Variants of an antibody Fv against NifW

The starting design is an antibody Fv modelled against a largely helical patch of NifW, the nitrogenase-stabilizing/protective protein of Bradyrhizobium diazoefficiens. Every structure here is computed, and every verdict on binding is a prediction drawn from it, not a measurement.

Target sequence: MISSSPATGILDRLGKASSAEEFFSLLGVEYDPKIVNVARLHILKRMGQYLAQEKFAGAAEPEIRTRCKAMLERAYGDFVASSPIDERVFKVLKDAVSDSKKAAAFVPLSELK

Starting design: VH: QVQLQESGPGLVKPSETLSLTCTVSGFSLKTSDLHWVRQAPGKGLEWLGVIFSGVFKLYNTPFTSRLTISVDTSKNQFSLKLSSVTAADTAVYYCAREEDFALDHWGQGTLVTVSS VL: EIVLTQSPDFQSVTPKEKVTITCRASQSIGNSLHWYQQKPDQSPKLLIKHASTLHSGIPSRFSGSGSGTDFTLTINSLEAEDAATYYCQQLYELPLTFGQGTKLEIK

The predicted pose of the binder on its target:
Amino acid sequence: MISSSPATGILDRLGKASSAEEFFSLLGVEYDPKIVNVARLHILKRMGQYLAQEKFAGAAEPEIRTRCKAMLERAYGDFVASSPIDERVFKVLKDAVSDSKKAAAFVPLSELK
Amino acid sequence: QVQLQESGPGLVKPSETLSLTCTVSGFSLKTSDLHWVRQAPGKGLEWLGVIFSGVFKLYNTPFTSRLTISVDTSKNQFSLKLSSVTAADTAVYYCAREEDFALDHWGQGTLVTVSS
Amino acid sequence: EIVLTQSPDFQSVTPKEKVTITCRASQSIGNSLHWYQQKPDQSPKLLIKHASTLHSGIPSRFSGSGSGTDFTLTINSLEAEDAATYYCQQLYELPLTFGQGTKLEIK
């Protein structure tokens, strides 16, 4: 459903990003670097899930950009709103580092659904 | 019962567009993360790009000007187009499904040779 | 871009030996490191995910360890069928990258 063409649309520019932080820059979304450092691709995969629920047929580029921004804000916000979960994630990471048999650093995206 | 199978022409002329299709079964393109990976003869694995949840496309930097990834959910197809090919694009091309940041299912691969 | 450097590039090994392959990441990636086996003329097969989790159907002689920047794939008591090329892979961040590969041959 992506309607971008050789003209540089927002979806094409996002597809060329070299880091998660570049998504925030391209869409003009403010973020706490501490959260992005922990939840990198989880945020982007969540954004993808929200975008998959959107219908872009016939949308003009400014509308596509606005929706992409909103979806990134929503996806990012899911990880900000889970501050207690962030503390539990950090505890699991600390416990995993002290137990070499259970070195699990990240919660799989499937568990966050 | 997850299956992926690549198909397309085995020979492509220089400067033309390479077109490949990955036909999937046993899972939904709308909820899956799918990657294209290639391997030049005798060389290592090179990531080309991904489509997350059937919508969100991301490309490896060297390919951003030449590569298009797409899906057709009604046909269970995940496709690749690579324009302006040269001999350096000769490789086995794989489609692969990603789960939890790992590529847990791969197609059998299809060799594409770029030659006059 | 996160560069994964494997060692050694090639190793000739005797059956029943313990084999160790390493992968070093250019920056910390937590446990987001996965291992694949590729036999000649076959597609890669996932062995280990998240540094140490054995993928379904993979023999228990395979194991993985490490976190941060240094990771190890171990084959305890090598079998002839384990002759293959092994790759590490990360998707901690984009782009997805693979190590250059380690080829194991049976002596």
């Amino acid at each position: 459903m992506i309607s971008s063409s050789p003209a540089t649309g927002i979806l094409d520019r996002l597809g060329k990003a070299s880091s998660a932080e570049e998504f925030f820059s391209l869409l003009g979304v403010e973020y706490d670097p501490k959260i992005v450092n922990v939840a990198r691709l989880h945020i982007l995969k969540r954004m993808g899930q929200y975008l998959a629920q959107e219908k872009f047929a016939g949308a003009a580029e400014p509308e596509i950009r606005t929706r992409c921004k909103a979806m990134l804000e929503r996806a990012y916000g899911d990880f900000v709103a889970s501050s207690p979960i962030d503390e539990r994630v950090f505890k699991v990471l600390k416990d995993a580092v002290s137990d070499s048999k259970k070195a699990a650093a990240f919660v799989p995206l499937s568990e966050l659904k | 019962q997850v299956q992926l199978q690549e198909s397309g022409p085995g020979l492509v002329k220089p400067s033309e567009t390479l077109s490949l299709t990955c036909t999937v079964s046993g899972f939904s393109l709308k909820t899956s993360d799918l990657h294209w990976v290639r391997q030049a003869p005798g060389k290592g694995l090179e990531w080309l790009g991904v489509i997350f949840s059937g919508v969100f496309k991301l490309y490896n930097t060297p390919f951003t000007s030449r590569l298009t990834i797409s899906v057709d959910t009604s046909k269970n197809q995940f496709s690749l187009k690579l324009s302006s090919v040269t001999a350096a694009d000769t490789a086995v091309y794989y489609c692969a499904r990603e789960e939890d940041f790992a590529l847990d299912h791969w197609g059998q691969g299809t060799l594409v040779t770029v030659s006059s | 871009e996160i560069v994964l450097t494997q060692s050694p590039d090639f190793q000739s090994v005797t059956p029943k030996e313990k084999v160790t392959i390493t992968c070093r990441a250019s920056q910390s990636i937590g446990n987001s490191l996965h291992w694949y086996q590729q036999k000649p003329d076959q597609s890669p097969k996932l062995l280990i995910k998240h540094a140490s989790t054995l993928h379904s159907g993979i023999p228990s002689r395979f194991s993985g360890s490490g976190s941060g920047t240094d990771f190890t794939l171990t084959i305890n008591s090598l079998e002839a069928e384990d002759a293959a090329t092994y790759y590490c892979q990360q998707l901690y961040e984009l782009p997805l990258t693979f190590g250059q590969g380690t080829k194991l041959e049976i002596k």

Binder residues are marked HC (heavy chain) or LC (light chain) and numbered sequentially along each chain. Unmarked residues belong to NifW.

At the start, HC Asp33 and HC Glu98 form salt bridges with Lys45, while HC Phe101 lies against Leu41, His42 and Lys45. CDR-H2 covers a mostly nonpolar surface around Phe23 and Leu51, and CDR-L3 meets Arg40 and Leu41. Each candidate is built on, and compared with, the best design so far, called the reference.

Do tyrosine in place of HC Leu58, which touches Gly15 and Phe23, and aspartate in place of LC Tyr92, which rests on Arg40, strengthen or weaken the complex? Neither, by prediction, so the reference stays. In a shifted pose, HC Tyr58 meets Ser18, Ser19 and Leu44, and LC Asp92 pairs with Arg88 and Lys113. These gains may be offset by losing HC Tyr59's backbone hydrogen bond to Gly15 and LC Glu93's salt bridge to Arg40.

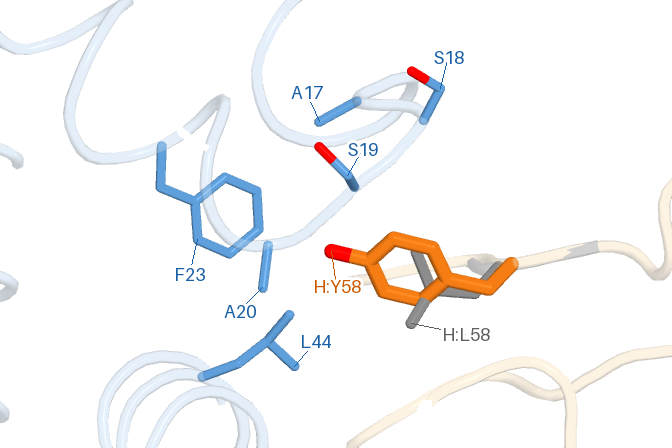
Tyrosine in place of HC Leu58, overlaid in the new pose near Ser18, Phe23 and Leu44, with the old side chain gray, the new orange and target residues blue. These views use one predicted model apiece and draw its polar contacts as dashes; the text follows the consensus of the predictions, so the two can differ.

Is the binder stronger or weaker with leucine in place of HC Asp33, a partner of Lys45, and glutamate in place of LC Leu94, which touches Leu41? It is predicted to be far weaker, and neither mutation is kept. No reliable pose emerges. Removing a salt bridge and putting a charge beside a nonpolar side chain could each be costly.

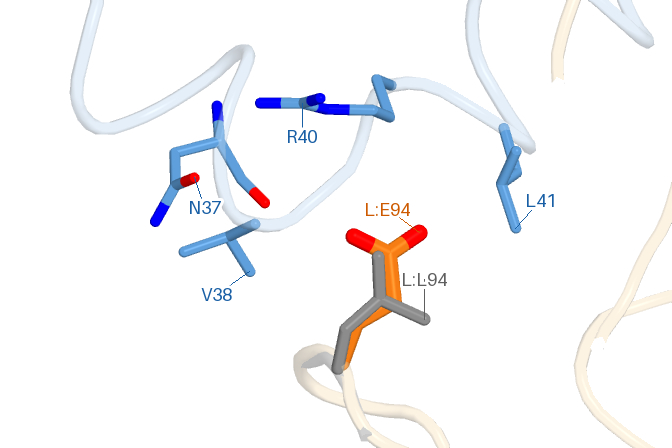
Glutamate in place of LC Leu94, overlaid in the new pose, with Arg40 and Leu41.

What is the effect of leucine in place of HC Asp100, which has no steady contact, and histidine in place of LC Leu94, which sits on Leu41? Predicted binding is about the same, and the reference stands. The pose moves, with HC Leu100 reaching Arg88 and LC His94 lying against Arg40 and Leu41. HC Leu58 leaves Gly15 and Phe23, so contacts seem to be traded without net benefit.

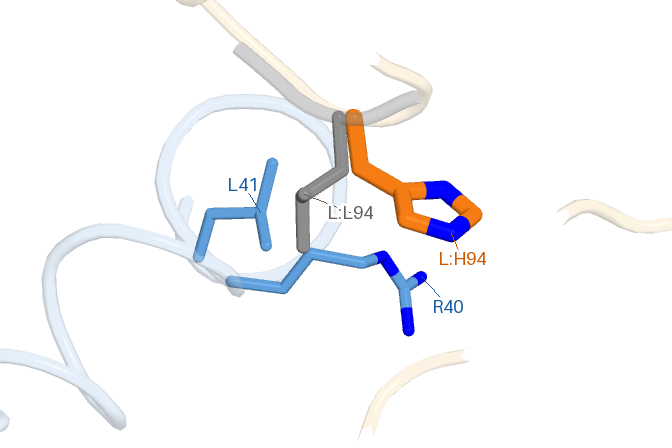
Histidine in place of LC Leu94, overlaid in the new pose, with Arg40 and Leu41.

How does binding shift, if at all, with tyrosine in place of HC Phe52, which lies against Lys45, and serine in place of LC Leu91, which contacts Leu41? Predicted binding rises sharply, and this candidate becomes the reference. HC Tyr52 stays on Lys45, while LC Ser91 only grazes Leu41. The pose adjusts, and LC Glu93 gains contact with Ser19 and a hydrogen bond to the Ala20 backbone, though it nears the like-charged Glu21. The smaller serine may let CDR-L3 settle better, but neither mutation can be credited alone.

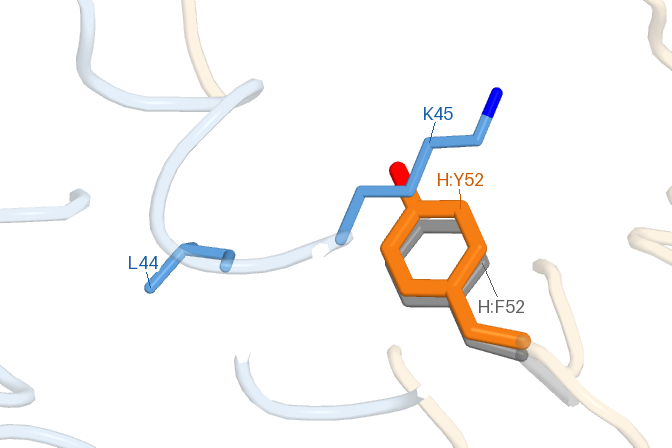
Tyrosine in place of HC Phe52, with Leu44 and Lys45.

HC Leu58 now touches Phe23, HC Tyr59 makes its backbone hydrogen bond with Gly15, and HC Phe101 covers Leu41, His42 and Lys45. How does a candidate bind with glutamine, leucine and asparagine in their respective places? Far more weakly, the prediction says, so it is set aside. There is no dependable pose, but turning two hydrophobic contact residues into polar amides plausibly undermines the packing.

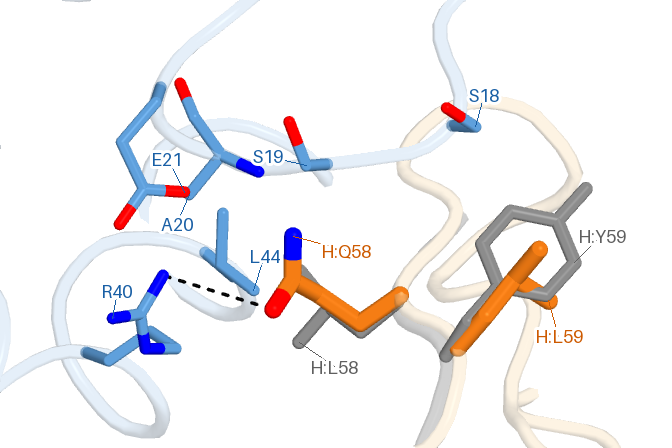
Glutamine in place of HC Leu58 and leucine in place of HC Tyr59, overlaid in the new pose, with Ser19, Arg40 and Leu44.

HC Asp100 brushes Lys45, HC Phe101 spans Leu41, His42 and Lys45, and LC Tyr92 lies on Asn37 and Arg40, hydrogen-bonding to the Asn37 backbone. With histidine, isoleucine and serine in their respective places, does the binder hold on differently? Yes, it loses much of its predicted hold, and the reference stays. In an altered pose, HC Ile101 keeps only His42, LC Ser92 scarcely reaches the target, and LC Glu93 loses its bond to Ala20. HC His100 finds Lys94 and Ser98, apparently too little to make up for the lost aromatic packing.

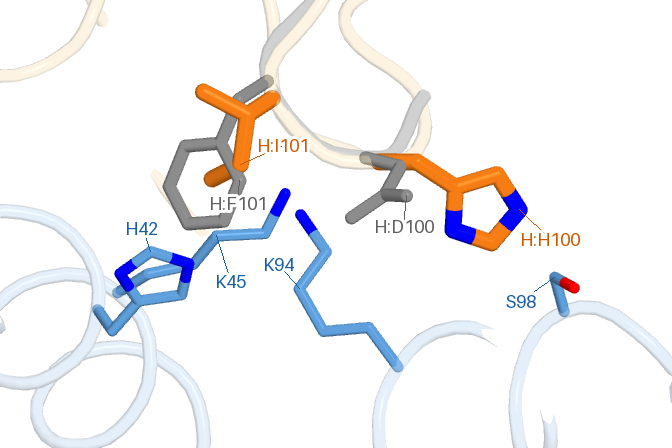
Isoleucine in place of HC Phe101 and histidine in place of HC Asp100, overlaid in the new pose, with His42, Lys45, Lys94 and Ser98.

Is the complex strengthened or weakened by glutamate in place of HC Asp33, asparagine in place of HC Leu58 and tryptophan in place of LC Leu94, which contact Lys45, Phe23 and Leu41 respectively? It is predicted to be greatly weakened, and the mutations are dropped. The pose is uncertain. Glutamate keeps the charge, so its extra length, the bulky tryptophan or lost packing on Phe23 may be responsible.

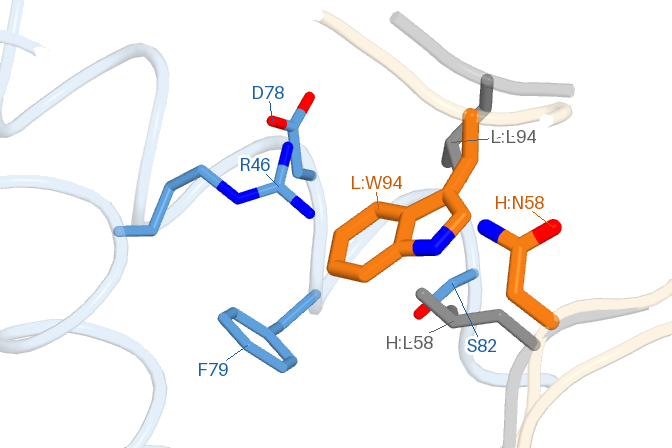
Tryptophan in place of LC Leu94 and asparagine in place of HC Leu58, overlaid in the new pose, with Arg46, Asp78, Phe79 and Ser82.

Is the binder stronger or weaker with serine in place of HC Lys30, leucine in place of LC Gly30 and lysine in place of LC Asn31, none of which steadily touches NifW? Stronger, by prediction, and this becomes the reference. LC Leu30, in CDR-L1, skims Asn37 and Val38, while the other two still make no steady contact. The contacts do not really explain the gain.

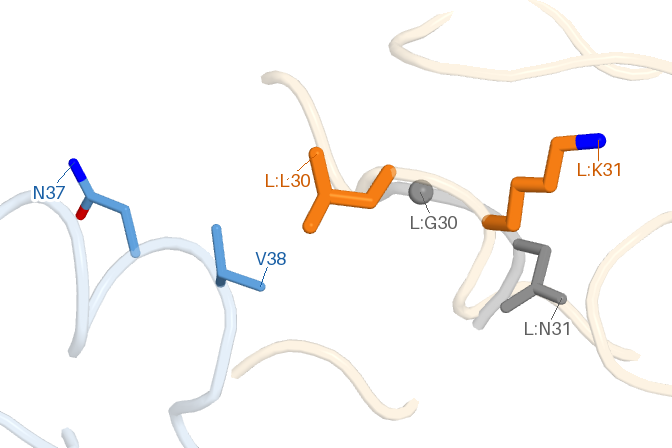
Lysine in place of LC Asn31 and leucine in place of LC Gly30, with Asn37 and Val38.

HC Ser53 grazes Gly48, Gln49 and Ala52, HC Leu58 touches Phe23, and LC Tyr92 engages Asn37 and Arg40. What happens with threonine, valine and valine in their respective places? Computed binding strength falls steeply, and the reference is retained. No trustworthy pose results. All three new side chains branch close to the backbone, which may suit these loops poorly, and both valines have less reach than their predecessors.

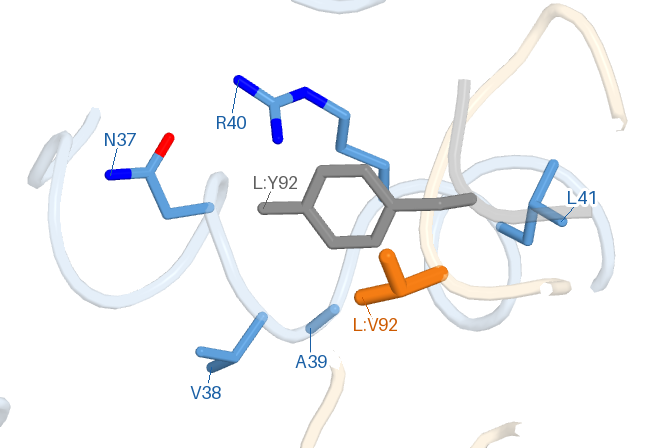
Valine in place of LC Tyr92, with Asn37, Arg40 and Leu41.

HC Asp33 pairs with Lys45, HC Phe56 covers Phe23, Met47, Gly48 and Leu51, and HC Leu58 adjoins Phe23. Does binding shift with phenylalanine, glutamine and serine in their respective places? It shifts far downward in the prediction, and nothing is carried forward. The binder cannot be placed with confidence, probably because a salt bridge and the hydrophobic cover for Phe23 are removed together.

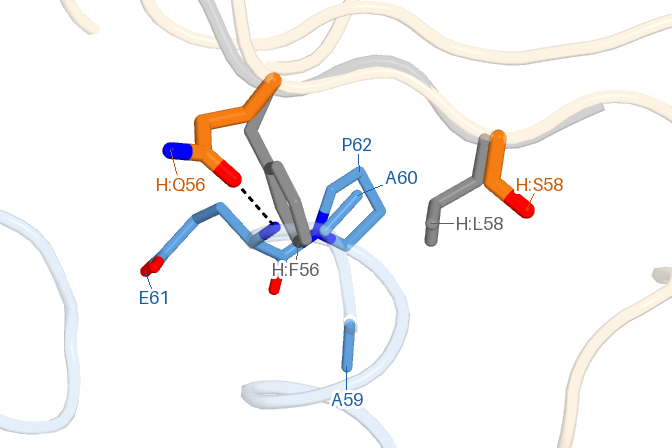
Glutamine in place of HC Phe56 and serine in place of HC Leu58, overlaid in the new pose, with Ala59 through Pro62.

How does a candidate bind with leucine in place of HC Phe56, on that same Phe23 patch, and serine in place of LC Lys31, which lacks a steady contact? It is predicted to bind more tightly and becomes the reference. HC Leu56 keeps Phe23 and Gly48, HC Tyr52 gains Leu44, and LC Ser31 has no steady partner. A smaller, still hydrophobic side chain may let CDR-H2 fit more closely, though the serine could also contribute.

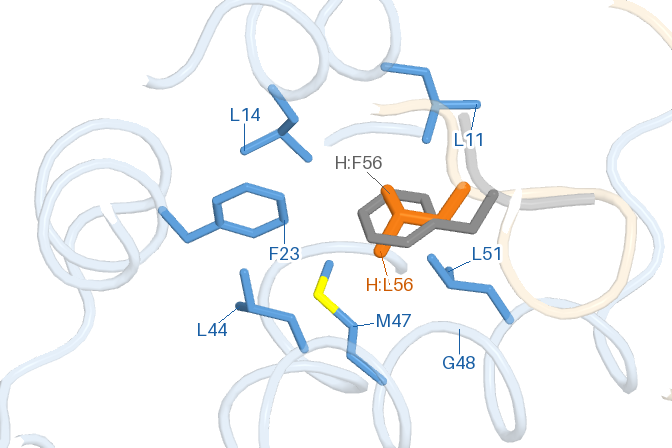
Leucine in place of HC Phe56, with Phe23, Leu44, Met47, Gly48 and Leu51.

Does the hold change with lysine in place of LC Ser31, which has no steady contact, and aspartate in place of LC Tyr92, which lies on Asn37 and Arg40? Not appreciably, as modelled, so the reference stays. LC Asp92 trades the Asn37 hydrogen bond for a salt bridge with Arg40, and LC Lys31 touches Glu87 but approaches the like-charged Lys91. Gains and costs may cancel.

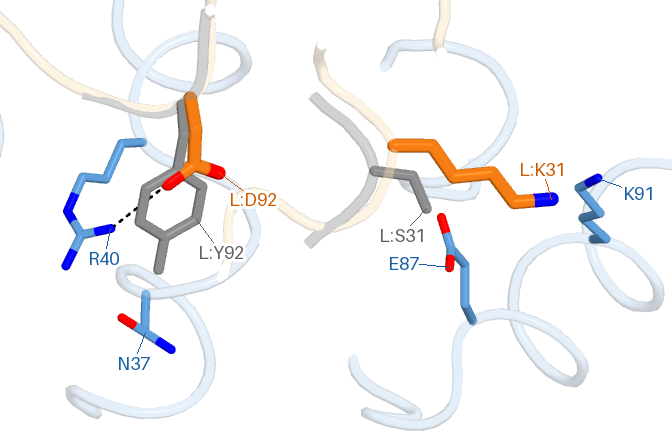
Aspartate in place of LC Tyr92 and lysine in place of LC Ser31, with Asn37, Arg40, Glu87 and Lys91.

Do asparagine in place of LC Ser32, which has no steady partner, and aspartate in place of LC Glu93, which engages Ser19, Ala20 and Arg40, strengthen or weaken the complex? They are predicted to do neither and are not kept. LC Asn32 only brushes His42 and Lys94. LC Asp93 preserves the Ala20 hydrogen bond and Arg40 salt bridge, suggesting that either acid serves.

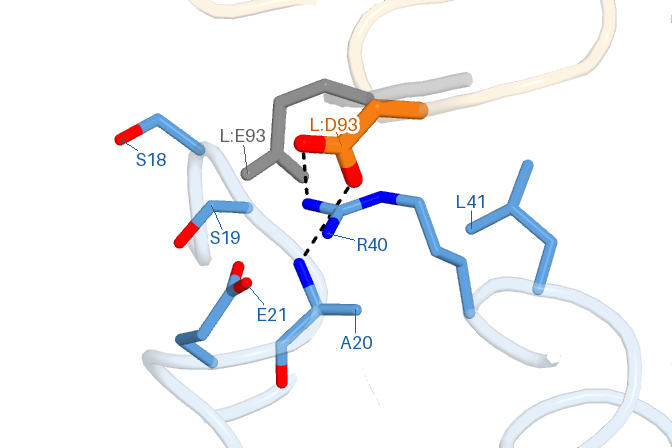
Aspartate in place of LC Glu93, with Ser19, Ala20, Glu21 and Arg40.

HC Leu103 and LC Ser32 make no steady contact, while LC Tyr92 meets Asn37 and Arg40. Is the binder stronger or weaker with phenylalanine, asparagine and histidine in their respective places? Predicted binding is about on par, and the reference stands. HC Phe103 finds no partner, and LC His92 makes only glancing contact. A hydrogen bond from LC Asn32 to Arg88 and a salt bridge from HC Glu99 to Lys91 may balance the lost bonds to Asn37 and Ala20.

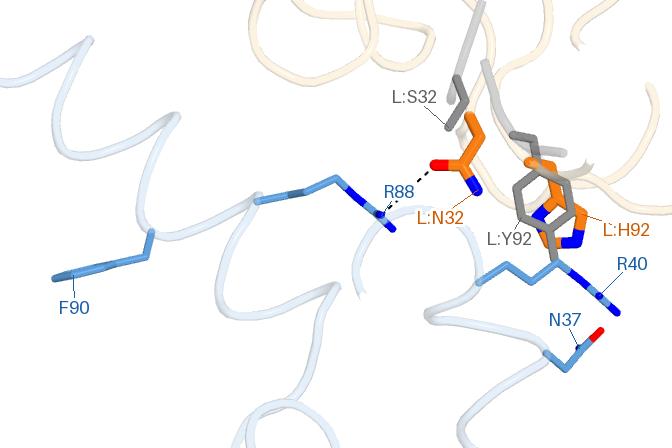
Histidine in place of LC Tyr92 and asparagine in place of LC Ser32, with Asn37, Arg40, Arg88 and Phe90.

The best design overall is the candidate that introduces HC Leu56 and LC Ser31, carrying forward HC Ser30, HC Tyr52, LC Leu30 and LC Ser91. Its interface is confidently modelled, and its predicted binding is far better than the starting design's.

Final design: VH: QVQLQESGPGLVKPSETLSLTCTVSGFSLSTSDLHWVRQAPGKGLEWLGVIYSGVLKLYNTPFTSRLTISVDTSKNQFSLKLSSVTAADTAVYYCAREEDFALDHWGQGTLVTVSS VL: EIVLTQSPDFQSVTPKEKVTITCRASQSILSSLHWYQQKPDQSPKLLIKHASTLHSGIPSRFSGSGSGTDFTLTINSLEAEDAATYYCQQSYELPLTFGQGTKLEIK

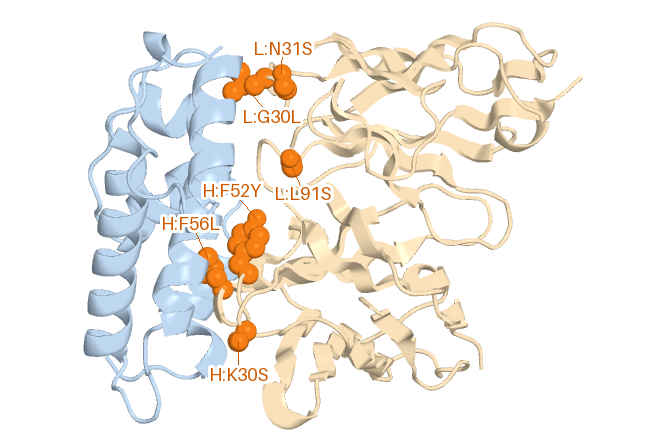
The final complex, with NifW pale blue, the binder pale orange and side chains that differ from the start as orange spheres.

What does NifW want from a binder? The predictions favor acids facing its basic residues: HC Asp33 and HC Glu98 at Lys45, and glutamate or aspartate at LC 93 for Arg40. Around these they favor nonpolar or aromatic packing, with HC Phe101 and LC Leu94 on Leu41, HC Tyr52 on Leu44 and Lys45, and HC Leu56 and HC Leu58 on Phe23. Hydrogen bonds to the backbone of Gly15, Ala20 and Asn37 complete the interface. Bigger is not always better, since smaller side chains at LC 91 and HC 56 each accompany a predicted gain.

Because the mutations come in groups, the cautions are tentative. The predictions argue against replacing HC Asp33 or HC Phe101, and against small or amide side chains at HC 58, where tyrosine is tolerated. They accept histidine at LC 94 and aspartate or histidine at LC 92, but disfavor candidates with glutamate or tryptophan at LC 94, or serine or valine at LC 92.